Scientist: The target is a Legionella death-on-curing family protein: MKELTYLNLQDIITLNEVILKHYPDEPTGLAKDKSLEATLNRITNHVHYNGVTGIFDIAALYAECLACQQCFNSANKRTALGSMIIFLLLNEMELNVQNDRASDMIVLLANGLVTTKELSLWLKFHCSYKPEEE

The starting nanobody, numbered sequentially, is: EVQLVESGGGLVQAGGSLRLSCAASGRTSSLLAMGWFRQAPGKERTFVARIRWRPGSTYYADSVKGRFTISRDNAKNTVYLQMNSLKPEDTAIYYCAANTIYSGRYQYPYWGQGTQVTVSS

Predicted starting complex, target first:
Amino acid sequence: MKELTYLNLQDIITLNEVILKHYPDEPTGLAKDKSLEATLNRITNHVHYNGVTGIFDIAALYAECLACQQCFNSANKRTALGSMIIFLLLNEMELNVQNDRASDMIVLLANGLVTTKELSLWLKFHCSYKPEEE
Amino acid sequence: EVQLVESGGGLVQAGGSLRLSCAASGRTSSLLAMGWFRQAPGKERTFVARIRWRPGSTYYADSVKGRFTISRDNAKNTVYLQMNSLKPEDTAIYYCAANTIYSGRYQYPYWGQGTQVTVSS
Repeated sequence: MKELTYLNLQDIITLNEVILKHYPDEPTGLAKDKSLEATLNRITNHVHYNGVTGIFDIAALYAECLACQQCFNSANKRTALGSMIIFLLLNEMELNVQNDRASDMIVLLANGLVTTKELSLWLKFHCSYKPEEE
Repeated sequence: EVQLVESGGGLVQAGGSLRLSCAASGRTSSLLAMGWFRQAPGKERTFVARIRWRPGSTYYADSVKGRFTISRDNAKNTVYLQMNSLKPEDTAIYYCAANTIYSGRYQYPYWGQGTQVTVSS
């Protein structure tokens, strides 16, 4: 049985900081009335209690949860996209589309024009297995 | 942001052993992999071995499989390269390299200064 490697709280906080390093005029940090930890627990609960076990389903959950919960003061959609891509990377998957096309999917997801399941199927179609080699 | 310091190089007879160390400091929480590359005089730098922080997988160049072992000490953010059955063709400057989950799995933005390994006949 292959165990999946998940992003933790600090991975996502640091990703937001890395993104915003290039946009110094955008506000940093976690939003005051939101809980990133609670948002991540939703993902874990879907996996543990609701039978969500597919790599692409979980990647899509990272995107939905982070794009929609507005846990950061800025760059929520960019952090959602990056977290989804990093989850795929950690589990030996490579998304084979340009970043602007993937970003458009996150916008559609956040606006309710694409469901999480539709995003998962889109990921399955556009990702390839790429194990780390020399 | 990440600094790498190698140690353990030196002169050794063919058939001998040597252990290299590489300590990482700075912003190490996002490390994806650390590893070793080598450059013989007049040659291109080539991959030797790496170890991934999550989930701990190891990878080796064909030329060193069975002779070299990469390992890590997570508490010290340090990797080791145990080199056994050394051959003169292993003579090179050995460089420690690291990447992060944000830099991509094939791009190594962080490098040490290198340590010389010389294997005499």

Colleague: All structures and binding effects here are computed predictions, not laboratory measurements.

Scientist: The starting design has no reliable pose, so no contacts to assign. True or false: p.Leu32Tyr/p.Pro55Ser/p.Gln107Glu is predicted to outperform it.

Colleague: True, by far, and it becomes the working design. Binder Tyr32 in CDR1 rests on target Leu89, while binder Ser55 in CDR2 and Glu107 in CDR3 make no steady contact. This variant alone cannot apportion the credit.

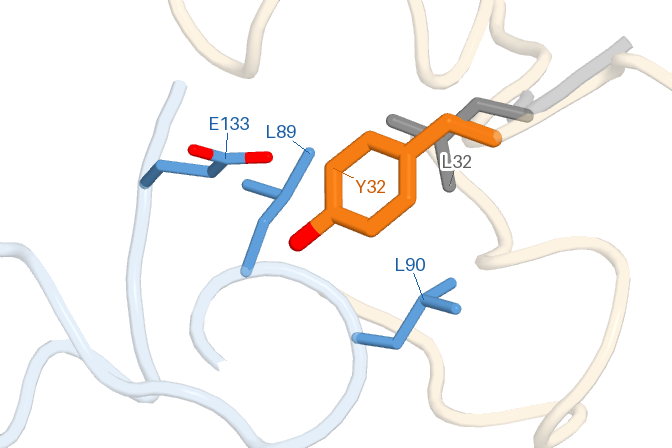
The p.Leu32Tyr mutation near target Leu89, Leu90 and Glu133, with the old side chain gray, the new orange and target residues blue. Dashes in these pictures mark polar contacts in a single prediction; the text follows the consensus of the predictions, so the two can differ.

Scientist: Besides Tyr32, the binder uses Arg50 in CDR2 to hydrogen-bond to target Glu133's backbone. CDR3's Tyr102 bonds to target Asp11's backbone and lies against Thr14, Leu15 and Ile86. Is p.Tyr32Arg/p.Arg50Asn/p.Tyr102Ala a stronger predicted binder?

Colleague: No, far weaker, with no dependable pose. Losing a ring from one hydrophobic patch and placing charge beside another could both hurt.

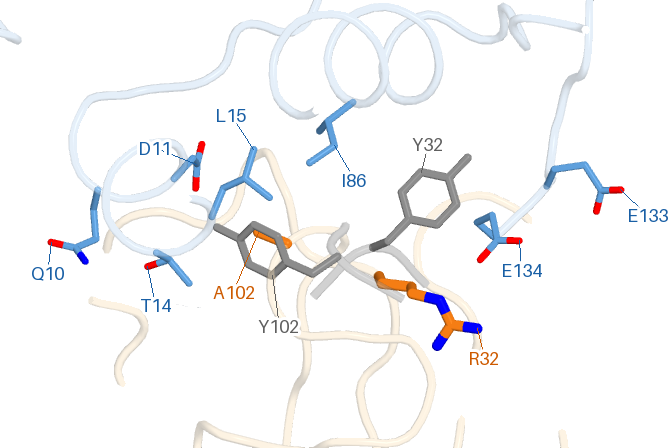
The p.Tyr102Ala and p.Tyr32Arg mutations, with target Asp11, Thr14, Leu15 and Ile86.

Scientist: Binder Arg52 in CDR2 forms salt bridges with target Glu92 and Glu133 and bonds to Pro131's backbone. CDR3's Ile101 touches target Asp11 and Ile86. How does p.Arg52Glu/p.Ile101Met compare?

Colleague: Predicted binding is much weaker, and the pose becomes uncertain. Glutamate may be repelled by those acids, though methionine could also contribute.

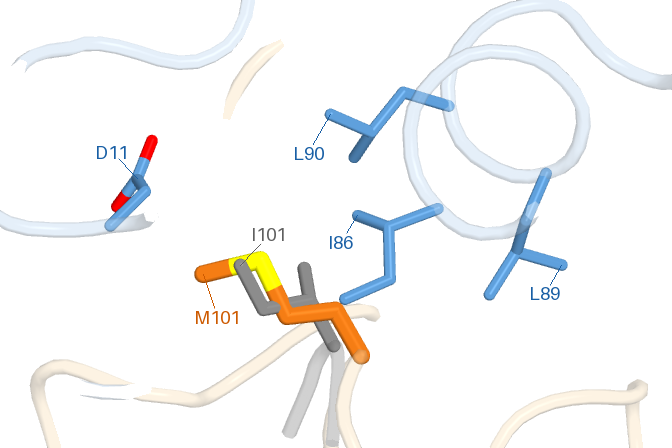
The p.Ile101Met mutation near target Asp11, Ile86, Leu89 and Leu90.

Scientist: Would p.Tyr32Leu, replacing the ring on target Leu89, be expected to raise or lower binding?

Colleague: Raise it, most likely, so it is carried forward. Leucine keeps that contact and perhaps fits more easily. Binder Arg50 and Arg52 now pair with target Glu132, and Arg52 bonds to Leu89's backbone. Since leucine is the original residue, the earlier gain apparently came from Ser55, Glu107 or both.

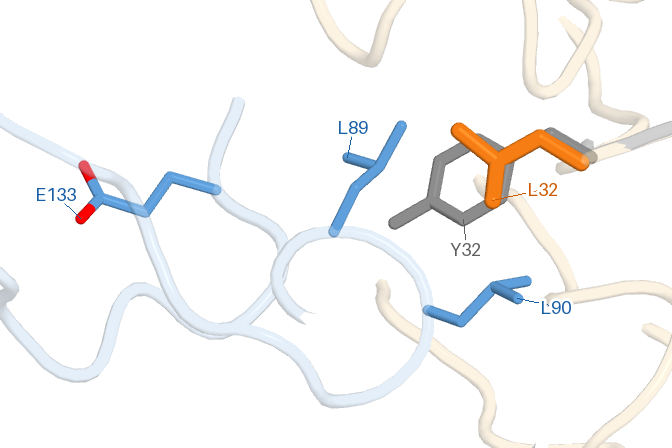
The p.Tyr32Leu mutation near target Leu89, Leu90 and Glu133.

Scientist: CDR2's Tyr59 bonds to target Glu92 and touches Glu132. In CDR3, Arg105 lies against target Leu89 and Lys130 and bonds to the Lys130 and Pro131 backbone, while Tyr106 bonds to target Glu94. True or false: p.Tyr59Leu/p.Arg105Ile/p.Tyr106Ala should outperform the working design.

Colleague: False, it is predicted to fall far short, without a trustworthy pose. All three side chains lose their hydrogen-bonding groups, a plausible cost on this polar surface.

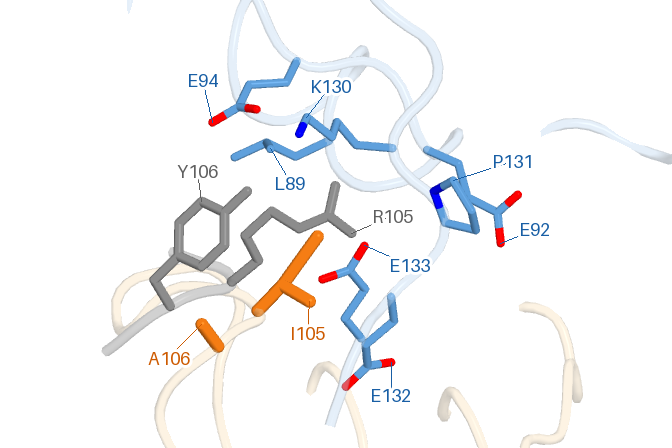
The p.Arg105Ile and p.Tyr106Ala mutations near target Leu89, Glu94, Lys130 and Pro131.

Scientist: Is p.Arg52Asn/p.Tyr102Ser a stronger predicted binder? It replaces the arginine at target Leu89 and Glu132 and the ring on target Thr14, Leu15 and Ile86.

Colleague: No, much weaker, and no clear pose emerges. Serine probably cannot cover that helical patch, but the arginine's loss clouds the attribution.

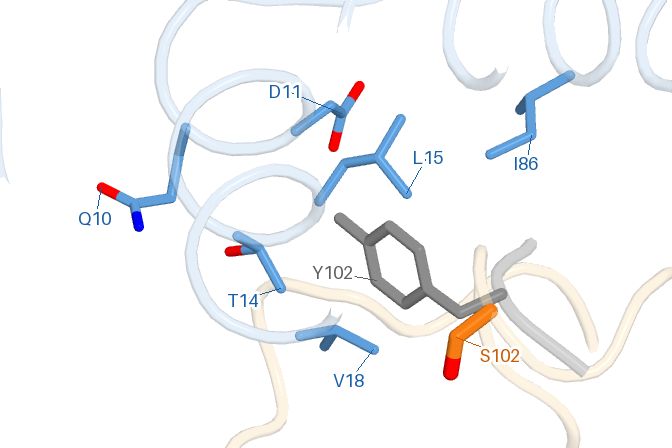
The p.Tyr102Ser mutation near target Asp11, Thr14, Leu15 and Ile86.

Scientist: Describe p.Arg52Phe, which changes only that arginine at target Leu89 and Glu132.

Colleague: It is predicted to bind about as well as the working design, which stays. Binder Phe52 lies against target Glu92, and binder Leu32 and Tyr106 gain contacts with target Leu90 and Leu89, respectively. Binder Arg50 loses its bonds to target Glu132 and Glu133. Added packing may offset the lost polar interactions.

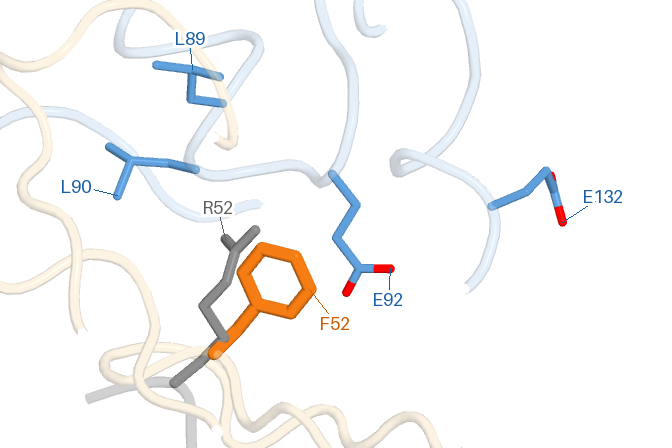
The p.Arg52Phe mutation near target Leu89, Leu90, Glu92 and Glu132.

Scientist: Binder Leu32, Arg52 and Arg105 all contact target Leu89, and the arginines also reach the target's Lys130 to Glu132 stretch. Would p.Leu32Phe/p.Arg52Tyr/p.Arg105Gln raise or lower binding?

Colleague: Lower it sharply, the predictions say, leaving no settled pose. A ring at 52 was tolerated before, so crowding at 32 or lost reach at 105 may matter, though tyrosine's hydroxyl could too.

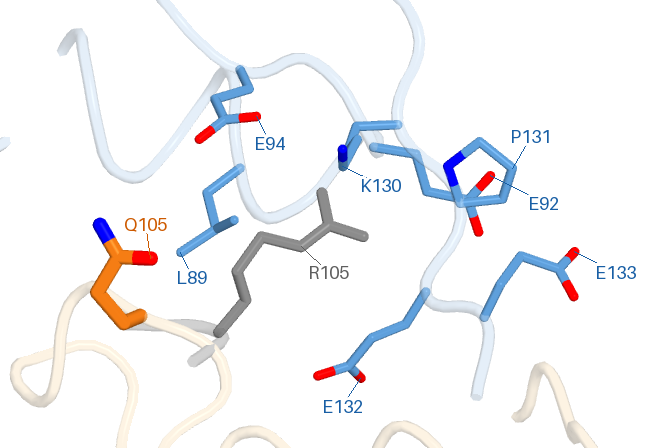
The p.Arg105Gln mutation near target Leu89, Lys130 and Pro131.

Scientist: Binder Tyr106 rests on target Glu94 and hydrogen-bonds to it. True or false: p.Tyr106Ser is predicted to outperform the working design.

Colleague: False, it underperforms. Serine retains a bond to Glu94 and touches target Glu133. However, binder Arg50 loses its bonds to target Glu132 and Glu133, and framework Phe47 leaves target Glu134. That rearrangement may cost more than it returns.

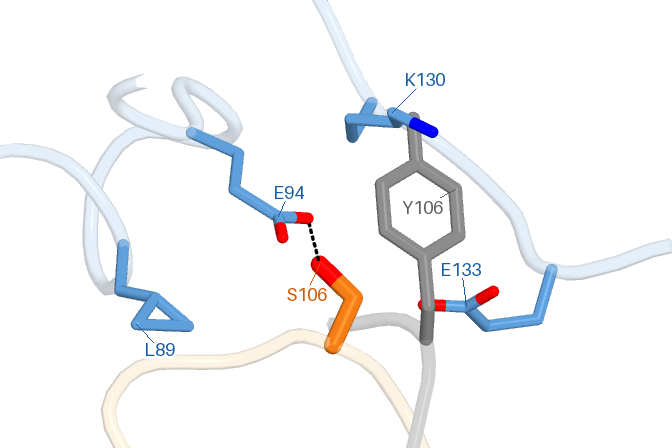
The p.Tyr106Ser mutation near target Glu94, Lys130 and Glu133, with the old binder laid onto the new pose.

Scientist: Is p.Leu32Ile/p.Tyr102Trp/p.Tyr106Phe a stronger predicted binder? The old residues meet target Leu89, the patch around Leu15, and Glu94, respectively.

Colleague: No, far weaker, with no reliable placement. These substitutions look conservative, but they alter shape and remove both hydroxyls, including the likely partner of target Glu94. None can be singled out.

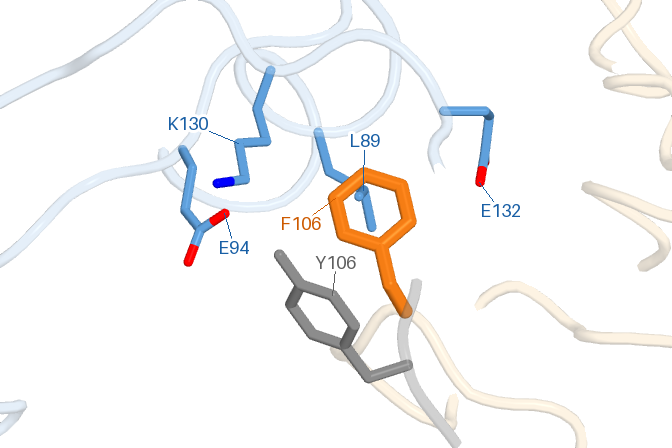
The p.Tyr106Phe mutation near target Leu89, Glu94 and Lys130, with the variant laid onto the earlier design's pose.

Scientist: How does p.Leu32Met, changing only the leucine on target Leu89, compare?

Colleague: It is predicted to bind more weakly. Methionine reaches both target Leu89 and Leu90, but binder Arg105 loses its Leu89 contact and Lys130 bond, and binder Tyr106 its bond to target Glu94. The longer side chain may unsettle CDR3.

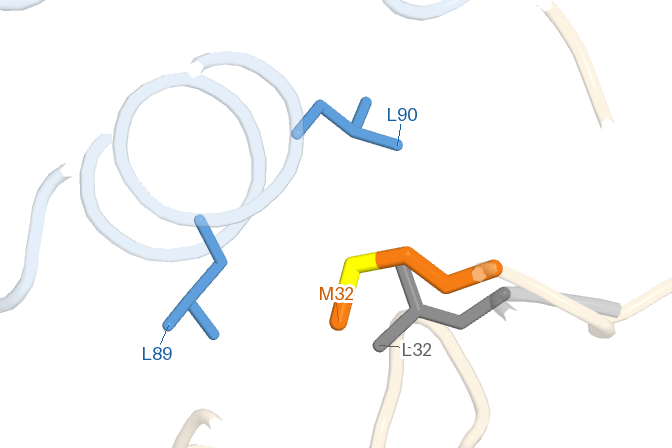
The p.Leu32Met mutation beside target Leu89 and Leu90.

Scientist: Would p.Arg52Phe/p.Tyr106Ser be expected to raise or lower binding? It replaces the arginine at target Leu89 and Glu132 and the tyrosine at target Glu94.

Colleague: Raise it, and this becomes the working design, although neither mutation helped alone. Binder Phe52 lies against target Glu92. Binder Ser106 touches target Lys130 and bonds to Glu94 through both backbone and side chain. Binder Leu32 and Arg54 gain target Leu90. Perhaps the smaller serine lets CDR3 approach Glu94 closely in the arrangement phenylalanine favors.

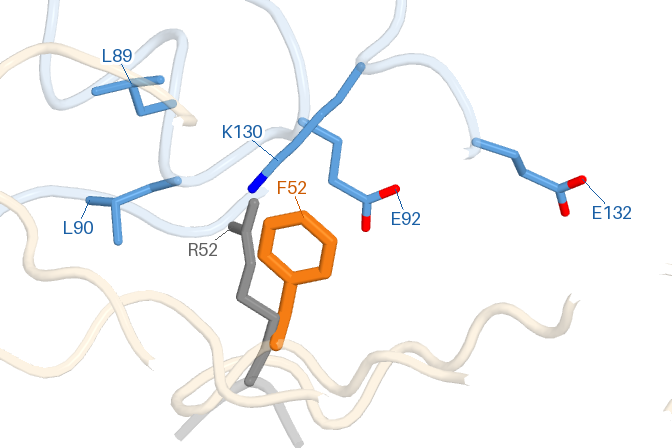
The p.Arg52Phe mutation near target Leu89, Leu90 and Glu92.

Scientist: Binder Ser55 only grazes target Thr5 and Glu92, while binder Ile101 sits against target Asp11, Ile86 and Leu90. True or false: p.Ser55Val/p.Ile101Met should outperform the working design.

Colleague: False, predicted binding drops steeply. Methionine keeps only target Ile86, and valine just brushes Thr5. Binder Arg54 loses target Leu90, and binder Ser57 its bond to target Glu92. Either poorer packing at 101 or a disturbed CDR2 could explain it.

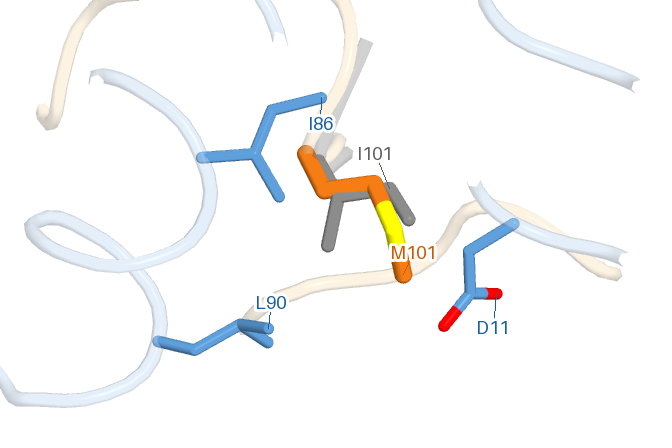
The p.Ile101Met mutation near target Asp11, Ile86 and Leu90.

Scientist: Binder Leu32 covers target Leu89 and Leu90, binder Phe52 meets target Glu92, and binder Ser106 bonds to target Glu94. Is p.Leu32Tyr/p.Phe52Arg/p.Ser106Ile a stronger predicted binder?

Colleague: No, much weaker, and the pose is unresolved. It restores two residues from less favored designs, and isoleucine offers target Glu94 no hydroxyl. Each may contribute.

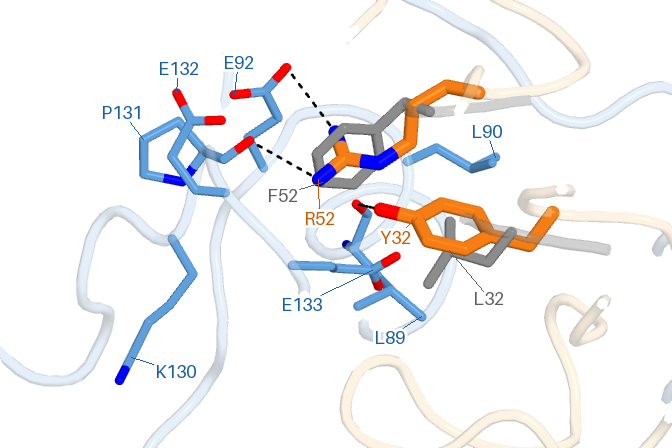
The p.Phe52Arg and p.Leu32Tyr mutations near target Leu89, Leu90 and Glu92.

Scientist: Describe p.Phe52Gly/p.Ser106Asp, which alters those same contacts with target Glu92 and Glu94.

Colleague: It is predicted to bind far more weakly, with no convincing pose. Glycine removes the ring's packing, and aspartate probably repels target Glu94.

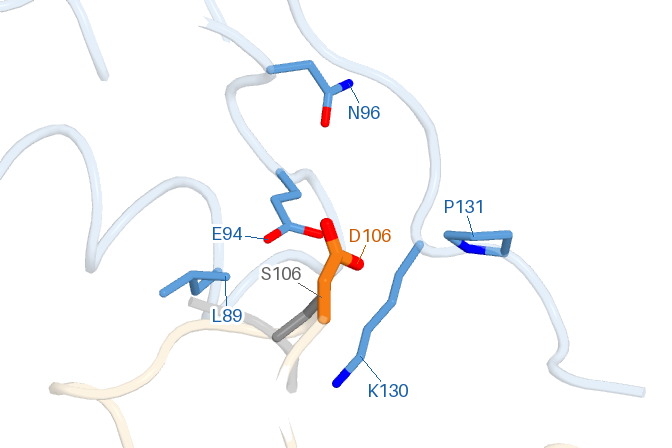
The p.Ser106Asp mutation near target Glu94 and Lys130, with the variant laid onto the earlier design's pose.

Scientist: Which design is best overall?

Colleague: The one carrying p.Arg52Phe/p.Pro55Ser/p.Tyr106Ser/p.Gln107Glu, with a confident modelled interface and far better predicted binding than the start: EVQLVESGGGLVQAGGSLRLSCAASGRTSSLLAMGWFRQAPGKERTFVARIFWRSGSTYYADSVKGRFTISRDNAKNTVYLQMNSLKPEDTAIYYCAANTIYSGRSEYPYWGQGTQVTVSS

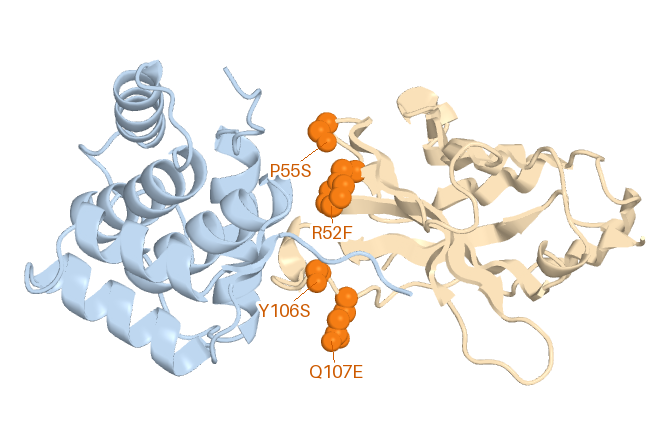
The final complex, target pale blue and binder pale orange, with side chains that differ from the start as orange spheres.

Scientist: What does this target want from a binder?

Colleague: The predictions favor hydrophobic cover for its helices: binder Leu32 on target Leu89 and Leu90, Ile101 on target Ile86 and Leu90, and Tyr102 on target Thr14, Leu15 and Ile86. The target's acids take polar partners: binder Arg54 for Asp11, Ser57 and Tyr59 for Glu92, and Ser106 for Glu94. That small hydroxyl-bearing residue is favored together with a phenyl ring at binder position 52. Binder Ser55 and Glu107 are worth keeping as a pair, though contacts don't explain their benefit.

The predictions disfavor tyrosine or methionine at binder position 32. Less certainly, because these changes came in combinations, they argue against acids at 52 or 106, methionine at 101, and replacing Tyr102 or Arg105.